# Designing a minibinder for ribosomal protein bS6

The target is small ribosomal subunit protein bS6 from Mycoplasmatota.

Target sequence: MSKYEIMMIVDPKADVKVAFDLLSEVFGKGVQKAEKLENNRLAYKIKKSEFGQYVLANVETEGSNISEFTRRTNIIKEVLKITCYQLR

Starting binder: QEEHFSEKEMIEIKKFSMNFLVYLEEAGYSKKEAKKVAREFFKKNPSPMMRRAKRRIMAFLKGRAKGVWPDQ

Computed backbone of the complex, before any changes:
Amino acid sequence: MSKYEIMMIVDPKADVKVAFDLLSEVFGKGVQKAEKLENNRLAYKIKKSEFGQYVLANVETEGSNISEFTRRTNIIKEVLKITCYQLR
Amino acid sequence: QEEHFSEKEMIEIKKFSMNFLVYLEEAGYSKKEAKKVAREFFKKNPSPMMRRAKRRIMAFLKGRAKGVWPDQ
Repeated sequence: MSKYEIMMIVDPKADVKVAFDLLSEVFGKGVQKAEKLENNRLAYKIKKSEFGQYVLANVETEGSNISEFTRRTNIIKEVLKITCYQLR
Repeated sequence: QEEHFSEKEMIEIKKFSMNFLVYLEEAGYSKKEAKKVAREFFKKNPSPMMRRAKRRIMAFLKGRAKGVWPDQ
């Protein structure tokens, strides 16, 4: 079991619930925290990527579940991007 | 001395880095082109925050997005 921080970008026109549902389906009780971040304009915008729905989650899980999560997010078009960082 | 970022600052750096990665991928840049585009972006945006964050953002763009941040 390792601790991970996951950040997800959800299409601004999509329901952000898809991100929370996916976290719950893959990680179950391993989800320690999941929240939608406030929409903030970045100090330095990059064209079309100035807006999105950002979800930040902390999970405790096995690496195989991280691989499964990544695979599933690649199939779901409403999830534009994820990053997974192992914490310590 | 070494640049430190608060937790809120690190969240903003991570959000920016993800946006930048999405932009580079949508534009279809190769890894070599992406590094050049990123360097030009930092020349255009020389704010104190961008100068402090450059190393972490460049490391992220070099393919460390799936692992531990370079400074962790």

All structures and binding effects here come from computation, not from experiment.

## The binder's first helix

Step 1. What happens on changing binder methionine 18 to glutamine, in the first helix?

Prediction: A large predicted loss. Met18 rests against target strand residues Met7, Ile9, Lys81, Ile82 and Thr83, whereas the glutamine variant cannot be placed reliably. This largely nonpolar patch probably offers an amide little in return for the water it must shed.

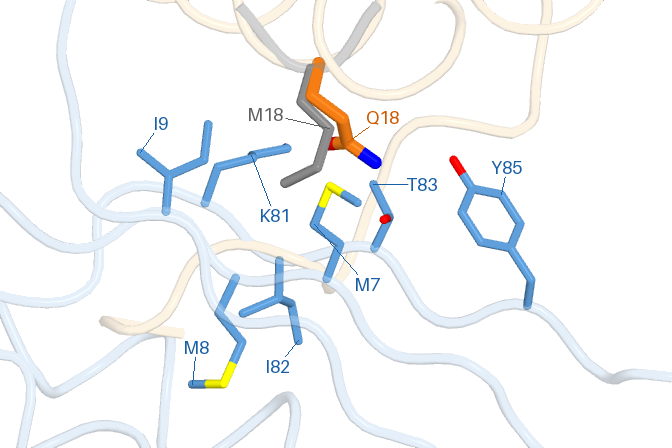
Methionine 18 (gray) to glutamine (orange), overlaid on the earlier pose, with target residues including Met7, Ile9 and Ile82 in blue. Dashes in these pictures mark polar contacts in a single prediction; some don't hold up in repeat predictions, and the text doesn't count them.

Step 2. How does the starting design respond to editing phenylalanine 16 to leucine?

Prediction: The variant is a poorer predicted binder. Phe16 leans on Ile46 in a target loop, and with leucine the binding arrangement becomes uncertain. Both are hydrophobic, so the ring's size or flatness may matter.

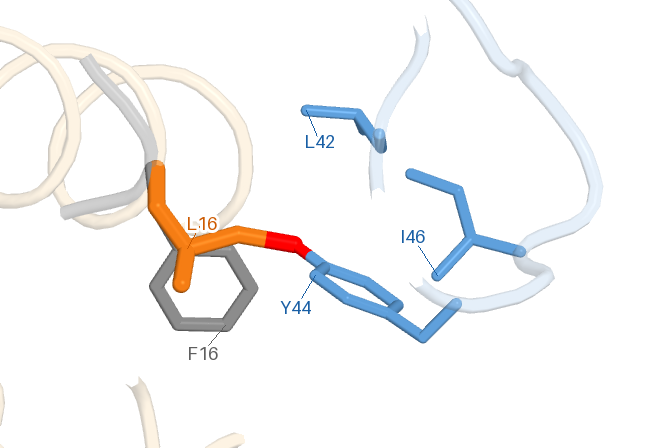
Phenylalanine 16 to leucine, beside target Leu42, Tyr44 and Ile46.

Step 3. What about binder methionine 18 to leucine?

Prediction: This edit is computed to be favorable. Leu18 keeps all of methionine's partners and adds target Tyr54, suggesting that a branched hydrocarbon fits the patch well. The binder also shifts: its Lys15 gains hydrogen bonds to target Asn39, Asn40 and Tyr54, while its Asn19 loses one to Tyr54. Leu18 enters the running best.

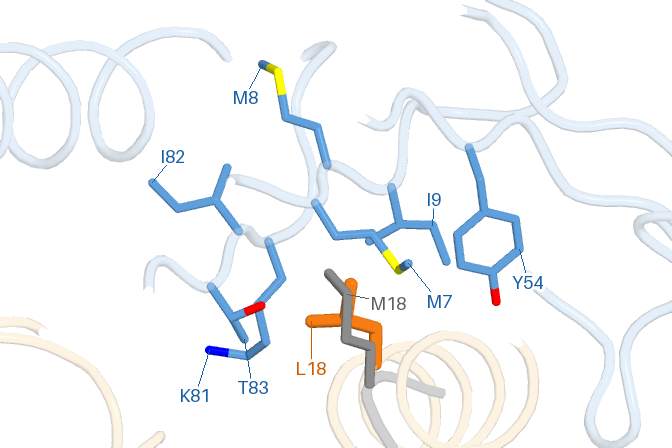
Methionine 18 to leucine, among target Met7, Ile9, Tyr54 and Ile82.

Step 4. With Leu18 in place, what follows from changing binder lysine 15 to leucine?

Prediction: The edit is predicted to be roughly neutral and is not kept. Lysine's hydrogen bonds to target Glu38, Asn39, Asn40 and Tyr54 disappear, but leucine still nestles against Leu37, Asn39, Asn40 and Tyr54. In the shifted pose, binder Glu7 pairs with target Lys33 yet nears the like-charged Glu35. These effects may cancel.

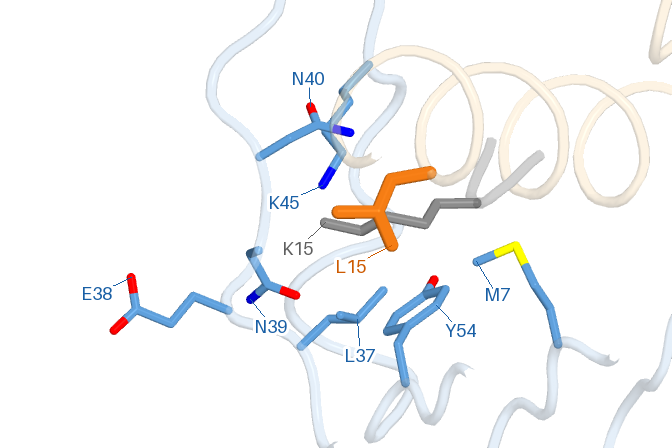
Lysine 15 to leucine, near target Leu37, Asn39, Asn40 and Tyr54.

## The target's last strand and long loop

Step 5. In the binder's third helix, what does phenylalanine 60 to histidine do?

Prediction: It is far inferior by the score. Phe60 sits against target Thr83, which histidine only grazes. The binder moves, and its Val22 loses target Ile9. A smaller, more polar ring probably covers this strand less well.

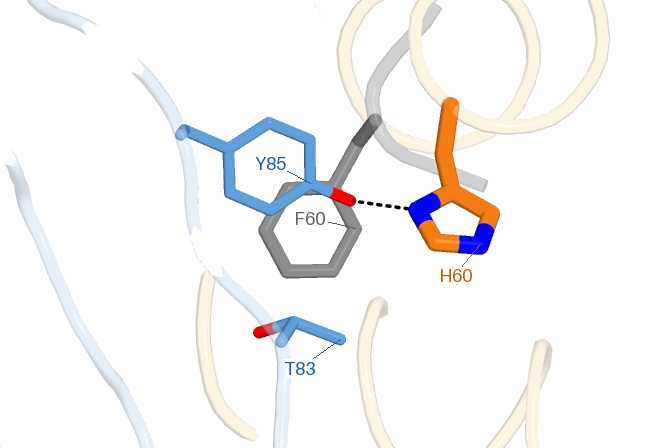
Phenylalanine 60 to histidine, with target Thr83 and Tyr85.

Step 6. Back in the binder's first helix, how does glutamate 26 to tryptophan fare?

Prediction: The edit is computed to be strongly unfavorable. Glu26 hydrogen-bonds to the backbone of target Lys47, and the variant yields no dependable complex. Tryptophan cannot accept that bond as a carboxylate does, and its bulk may crowd the loop.

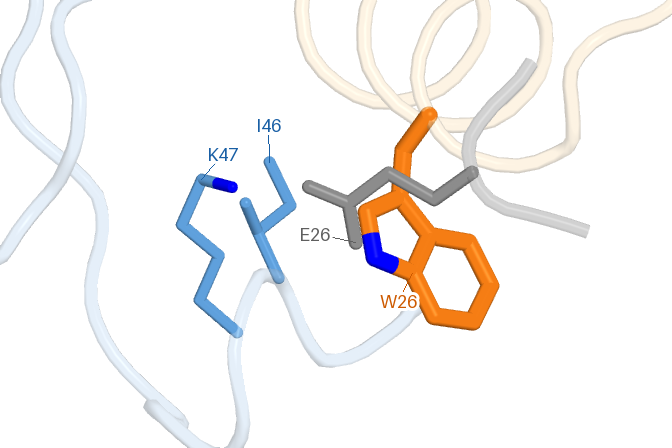
Glutamate 26 to tryptophan, overlaid on the earlier pose by target Ile46 and Lys47.

Step 7. What is the effect of binder lysine 15 to methionine?

Prediction: A much poorer predicted binder results. Methionine retains contact with target Met7, Leu37 and Tyr54 but makes none of lysine's hydrogen bonds. Leucine also lacks them at little predicted cost, so they cannot be the whole explanation. The accompanying shift may contribute, separating binder Leu18 from target Tyr54 and binder Asn19 from target Leu42.

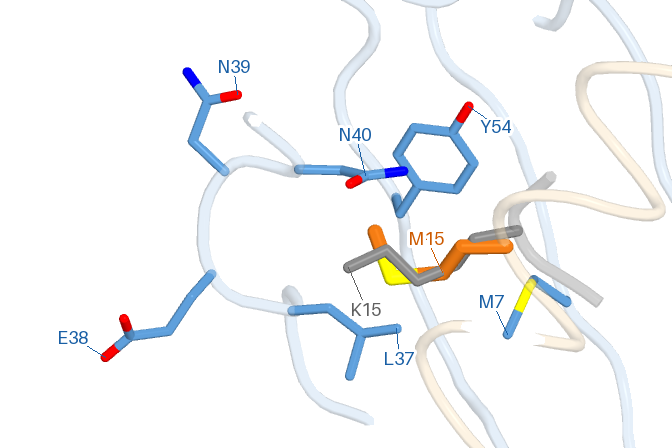
Lysine 15 to methionine, near target Met7, Leu37, Asn39 and Tyr54.

Step 8. What comes of removing a hydroxyl from the first helix, changing binder tyrosine 23 to phenylalanine?

Prediction: A predicted gain, so Phe23 joins Leu18 in the running best. Either ring lies against target Tyr44, and that contact does not explain the difference. The benefit may come from repositioning: binder Arg56 gains a salt bridge with target Glu5 and binder Leu18 reaches target Met8, although some other contacts lapse.

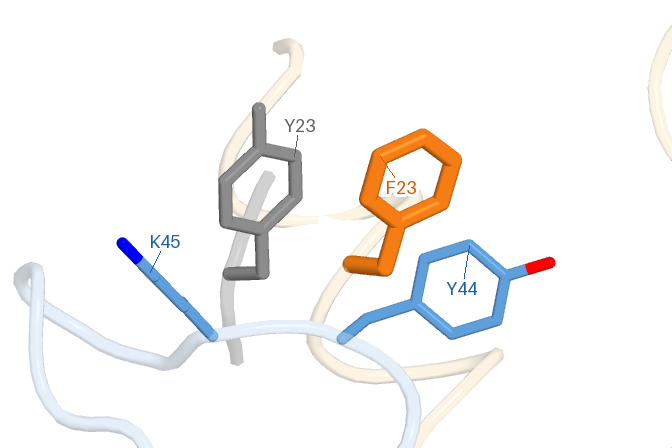
Tyrosine 23 to phenylalanine, beside target Tyr44 and Lys45.

## Along the first helix's binding face

Step 9. How does binder leucine 18 to lysine compare with the running best?

Prediction: It is predicted to be severely deleterious. Leu18 is surrounded by target strand residues including Met7, Ile9, Tyr54 and Ile82, and with lysine no trustworthy placement emerges. Burying a charge among these groups is probably costly.

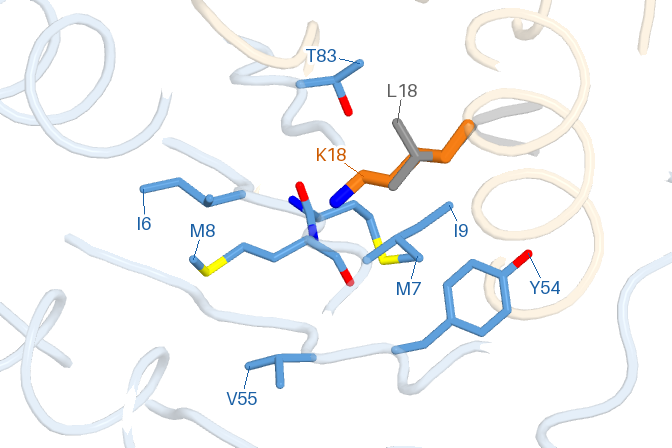
Leucine 18 to lysine, overlaid on the earlier pose among target Met7, Met8, Ile9 and Tyr54.

Step 10. Earlier in the helix, what happens with binder glutamate 12 to asparagine?

Prediction: The variant is far inferior by the score. Glu12 only brushes target Asn39, yet replacing it leaves the docking uncertain. The contacts do not explain this, though asparagine's weaker tendency to form helices might.

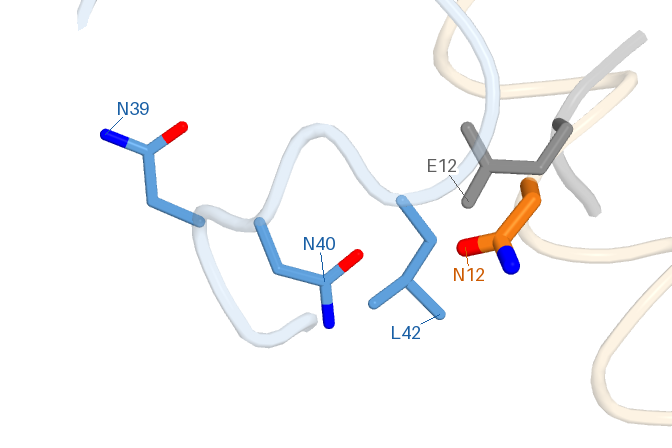
Glutamate 12 to asparagine, near target Asn39, Asn40 and Leu42.

Step 11. And binder glutamate 25 to proline, toward the helix's other end?

Prediction: The predicted loss is large. Glu25 forms a salt bridge with target Lys81, while the proline variant has no well-defined bound position. Besides removing the charge, proline lacks the backbone amide hydrogen that a helix uses, so it may distort this segment.

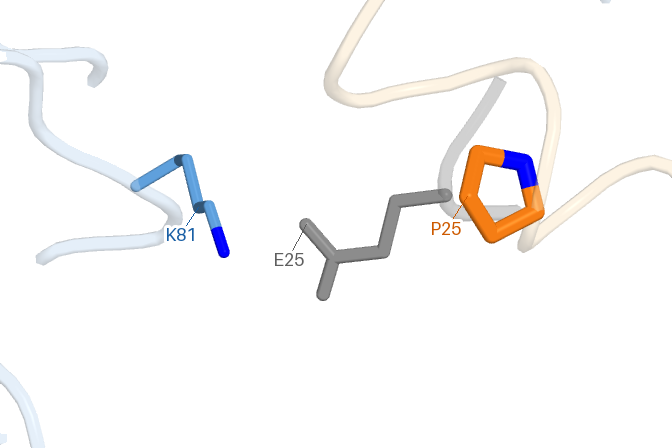
Glutamate 25 to proline, opposite target Lys81.

Step 12. What does editing binder asparagine 19 to leucine bring?

Prediction: It is computed to be highly unfavorable. Asn19 touches target Leu42 and Tyr44 and hydrogen-bonds to the backbone of Ala43 and Tyr44. With leucine, the complex is no longer modelled reliably. Its side chain is similar in size but cannot hydrogen-bond, which probably leaves the loop's backbone without a partner.

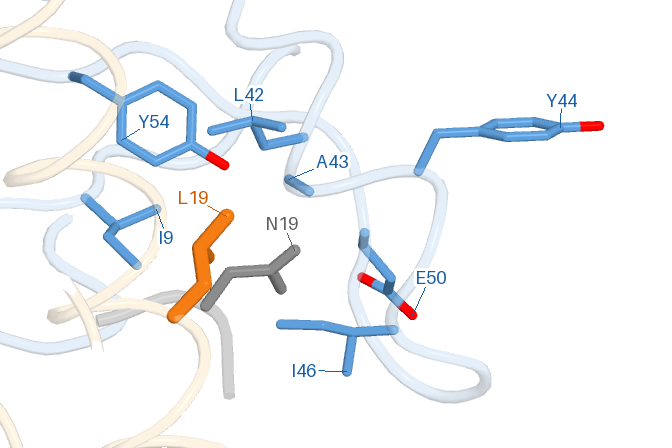
Asparagine 19 to leucine, by target Leu42, Ala43 and Tyr44.

## Target Tyr44 and the neighboring strands

Step 13. What if the binder's first helix gains a hydroxyl through phenylalanine 20 to tyrosine?

Prediction: This gives a far poorer predicted binder. Both rings meet target Tyr44, leaving no obvious local cause. The pose changes, however, breaking the salt bridge from binder Arg56 to target Glu5 and parting binder Leu18 from target Met8. Both contacts appear with the predicted gain in step 8, which suggests that they matter.

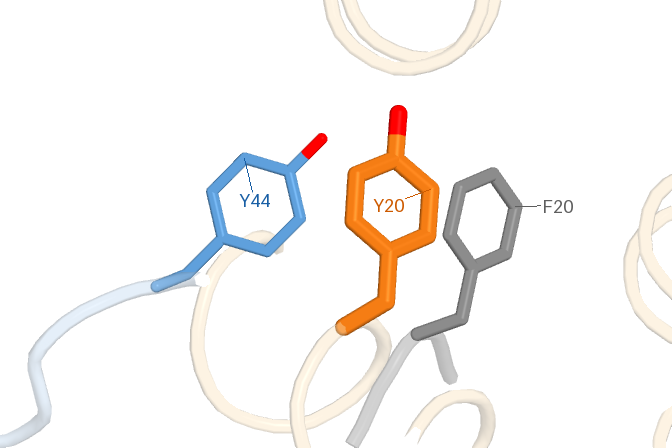
Phenylalanine 20 to tyrosine, next to target Tyr44.

Step 14. How does binder glutamate 25 to asparagine turn out?

Prediction: It is superior by the score, and Asn25 is carried forward. The salt bridge with target Lys81 gives way to a glancing contact, so that pairing appears dispensable, perhaps because water competes for both charges. The predicted gain may arise elsewhere: binder Ile11 meets target Leu37, binder Phe60 meets target Tyr85, and binder Lys66 hydrogen-bonds to target Ser67, while a few other contacts drop away.

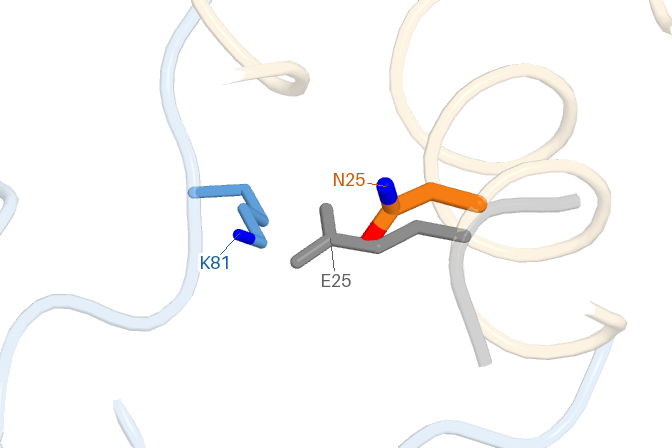
Glutamate 25 to asparagine, opposite target Lys81.

Step 15. What results from changing binder phenylalanine 16 to arginine?

Prediction: A steep predicted loss. In the running best, Phe16 lies against target Ala43 and Tyr44, whereas arginine scarcely reaches Tyr44. Binder Leu18 also loses target Met8 and Ile82. Together with step 2, this suggests a preference for an aromatic ring here.

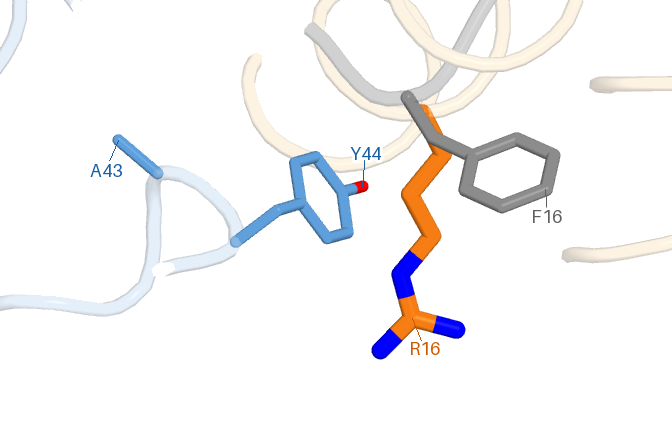
Phenylalanine 16 to arginine, beside target Ala43 and Tyr44.

Step 16. How does the running best take leucine 18 to tyrosine?

Prediction: The edit is predicted to be strongly deleterious. Tyrosine hydrogen-bonds to target Glu5 and keeps Met7 and Thr83, but gives up leucine's contacts with Met8, Ile9 and Ile82. The long, rigid ring probably fits the patch poorly, and the new bond does not seem to compensate.

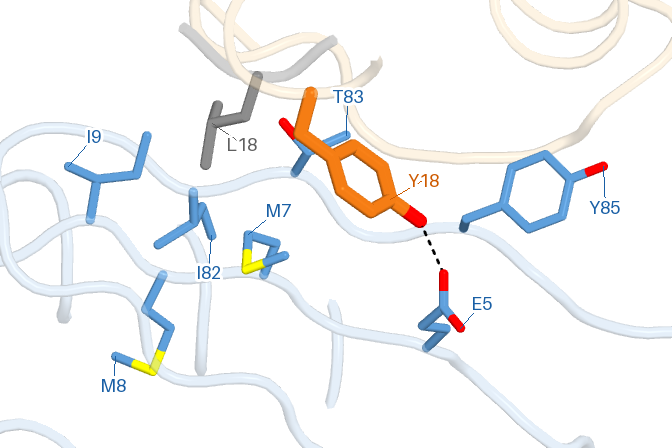
Leucine 18 to tyrosine, among target Glu5, Met7, Ile9, Ile82 and Thr83.

## The interface as a whole

The overall best design combines methionine 18 to leucine, tyrosine 23 to phenylalanine and glutamate 25 to asparagine. It is a far better predicted binder than the start, with a confidently modelled interface.

Final binder: QEEHFSEKEMIEIKKFSLNFLVFLNEAGYSKKEAKKVAREFFKKNPSPMMRRAKRRIMAFLKGRAKGVWPDQ

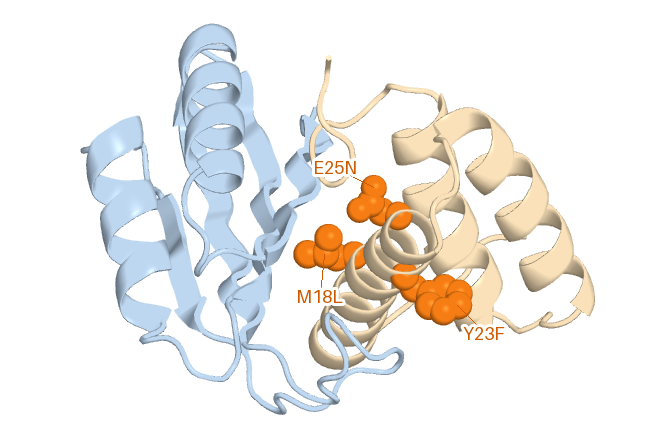
The final complex, with the target pale blue, the binder pale orange and side chains that differ from the start as orange spheres.

Against the target's strands, the predictions favor a compact aliphatic side chain at binder position 18, with leucine meeting target Met7, Ile9 and Ile82. They also favor phenylalanine over histidine at binder position 60, against target Thr83 and Tyr85. In the final model, binder Lys14 and Arg56 pair with target Glu5, and binder Lys66 and Val68 form backbone hydrogen bonds with target Cys84 and Ile82, though no edit tests these residues.

Along the target's loop, the predictions favor phenylalanines at binder positions 16, 20 and 23 around target Tyr44, plus partners for the loop's backbone in binder Asn19 and Glu26. Binder position 15 accepts lysine or leucine, position 12 prefers glutamate to asparagine, and position 25 needs no charge.

On the binder, the predictions argue against polar, charged or bulky side chains at 18, methionine at 15, hydroxyls on the rings at 20 and 23, proline at 25, and hydrophobic replacements for Asn19 or Glu26.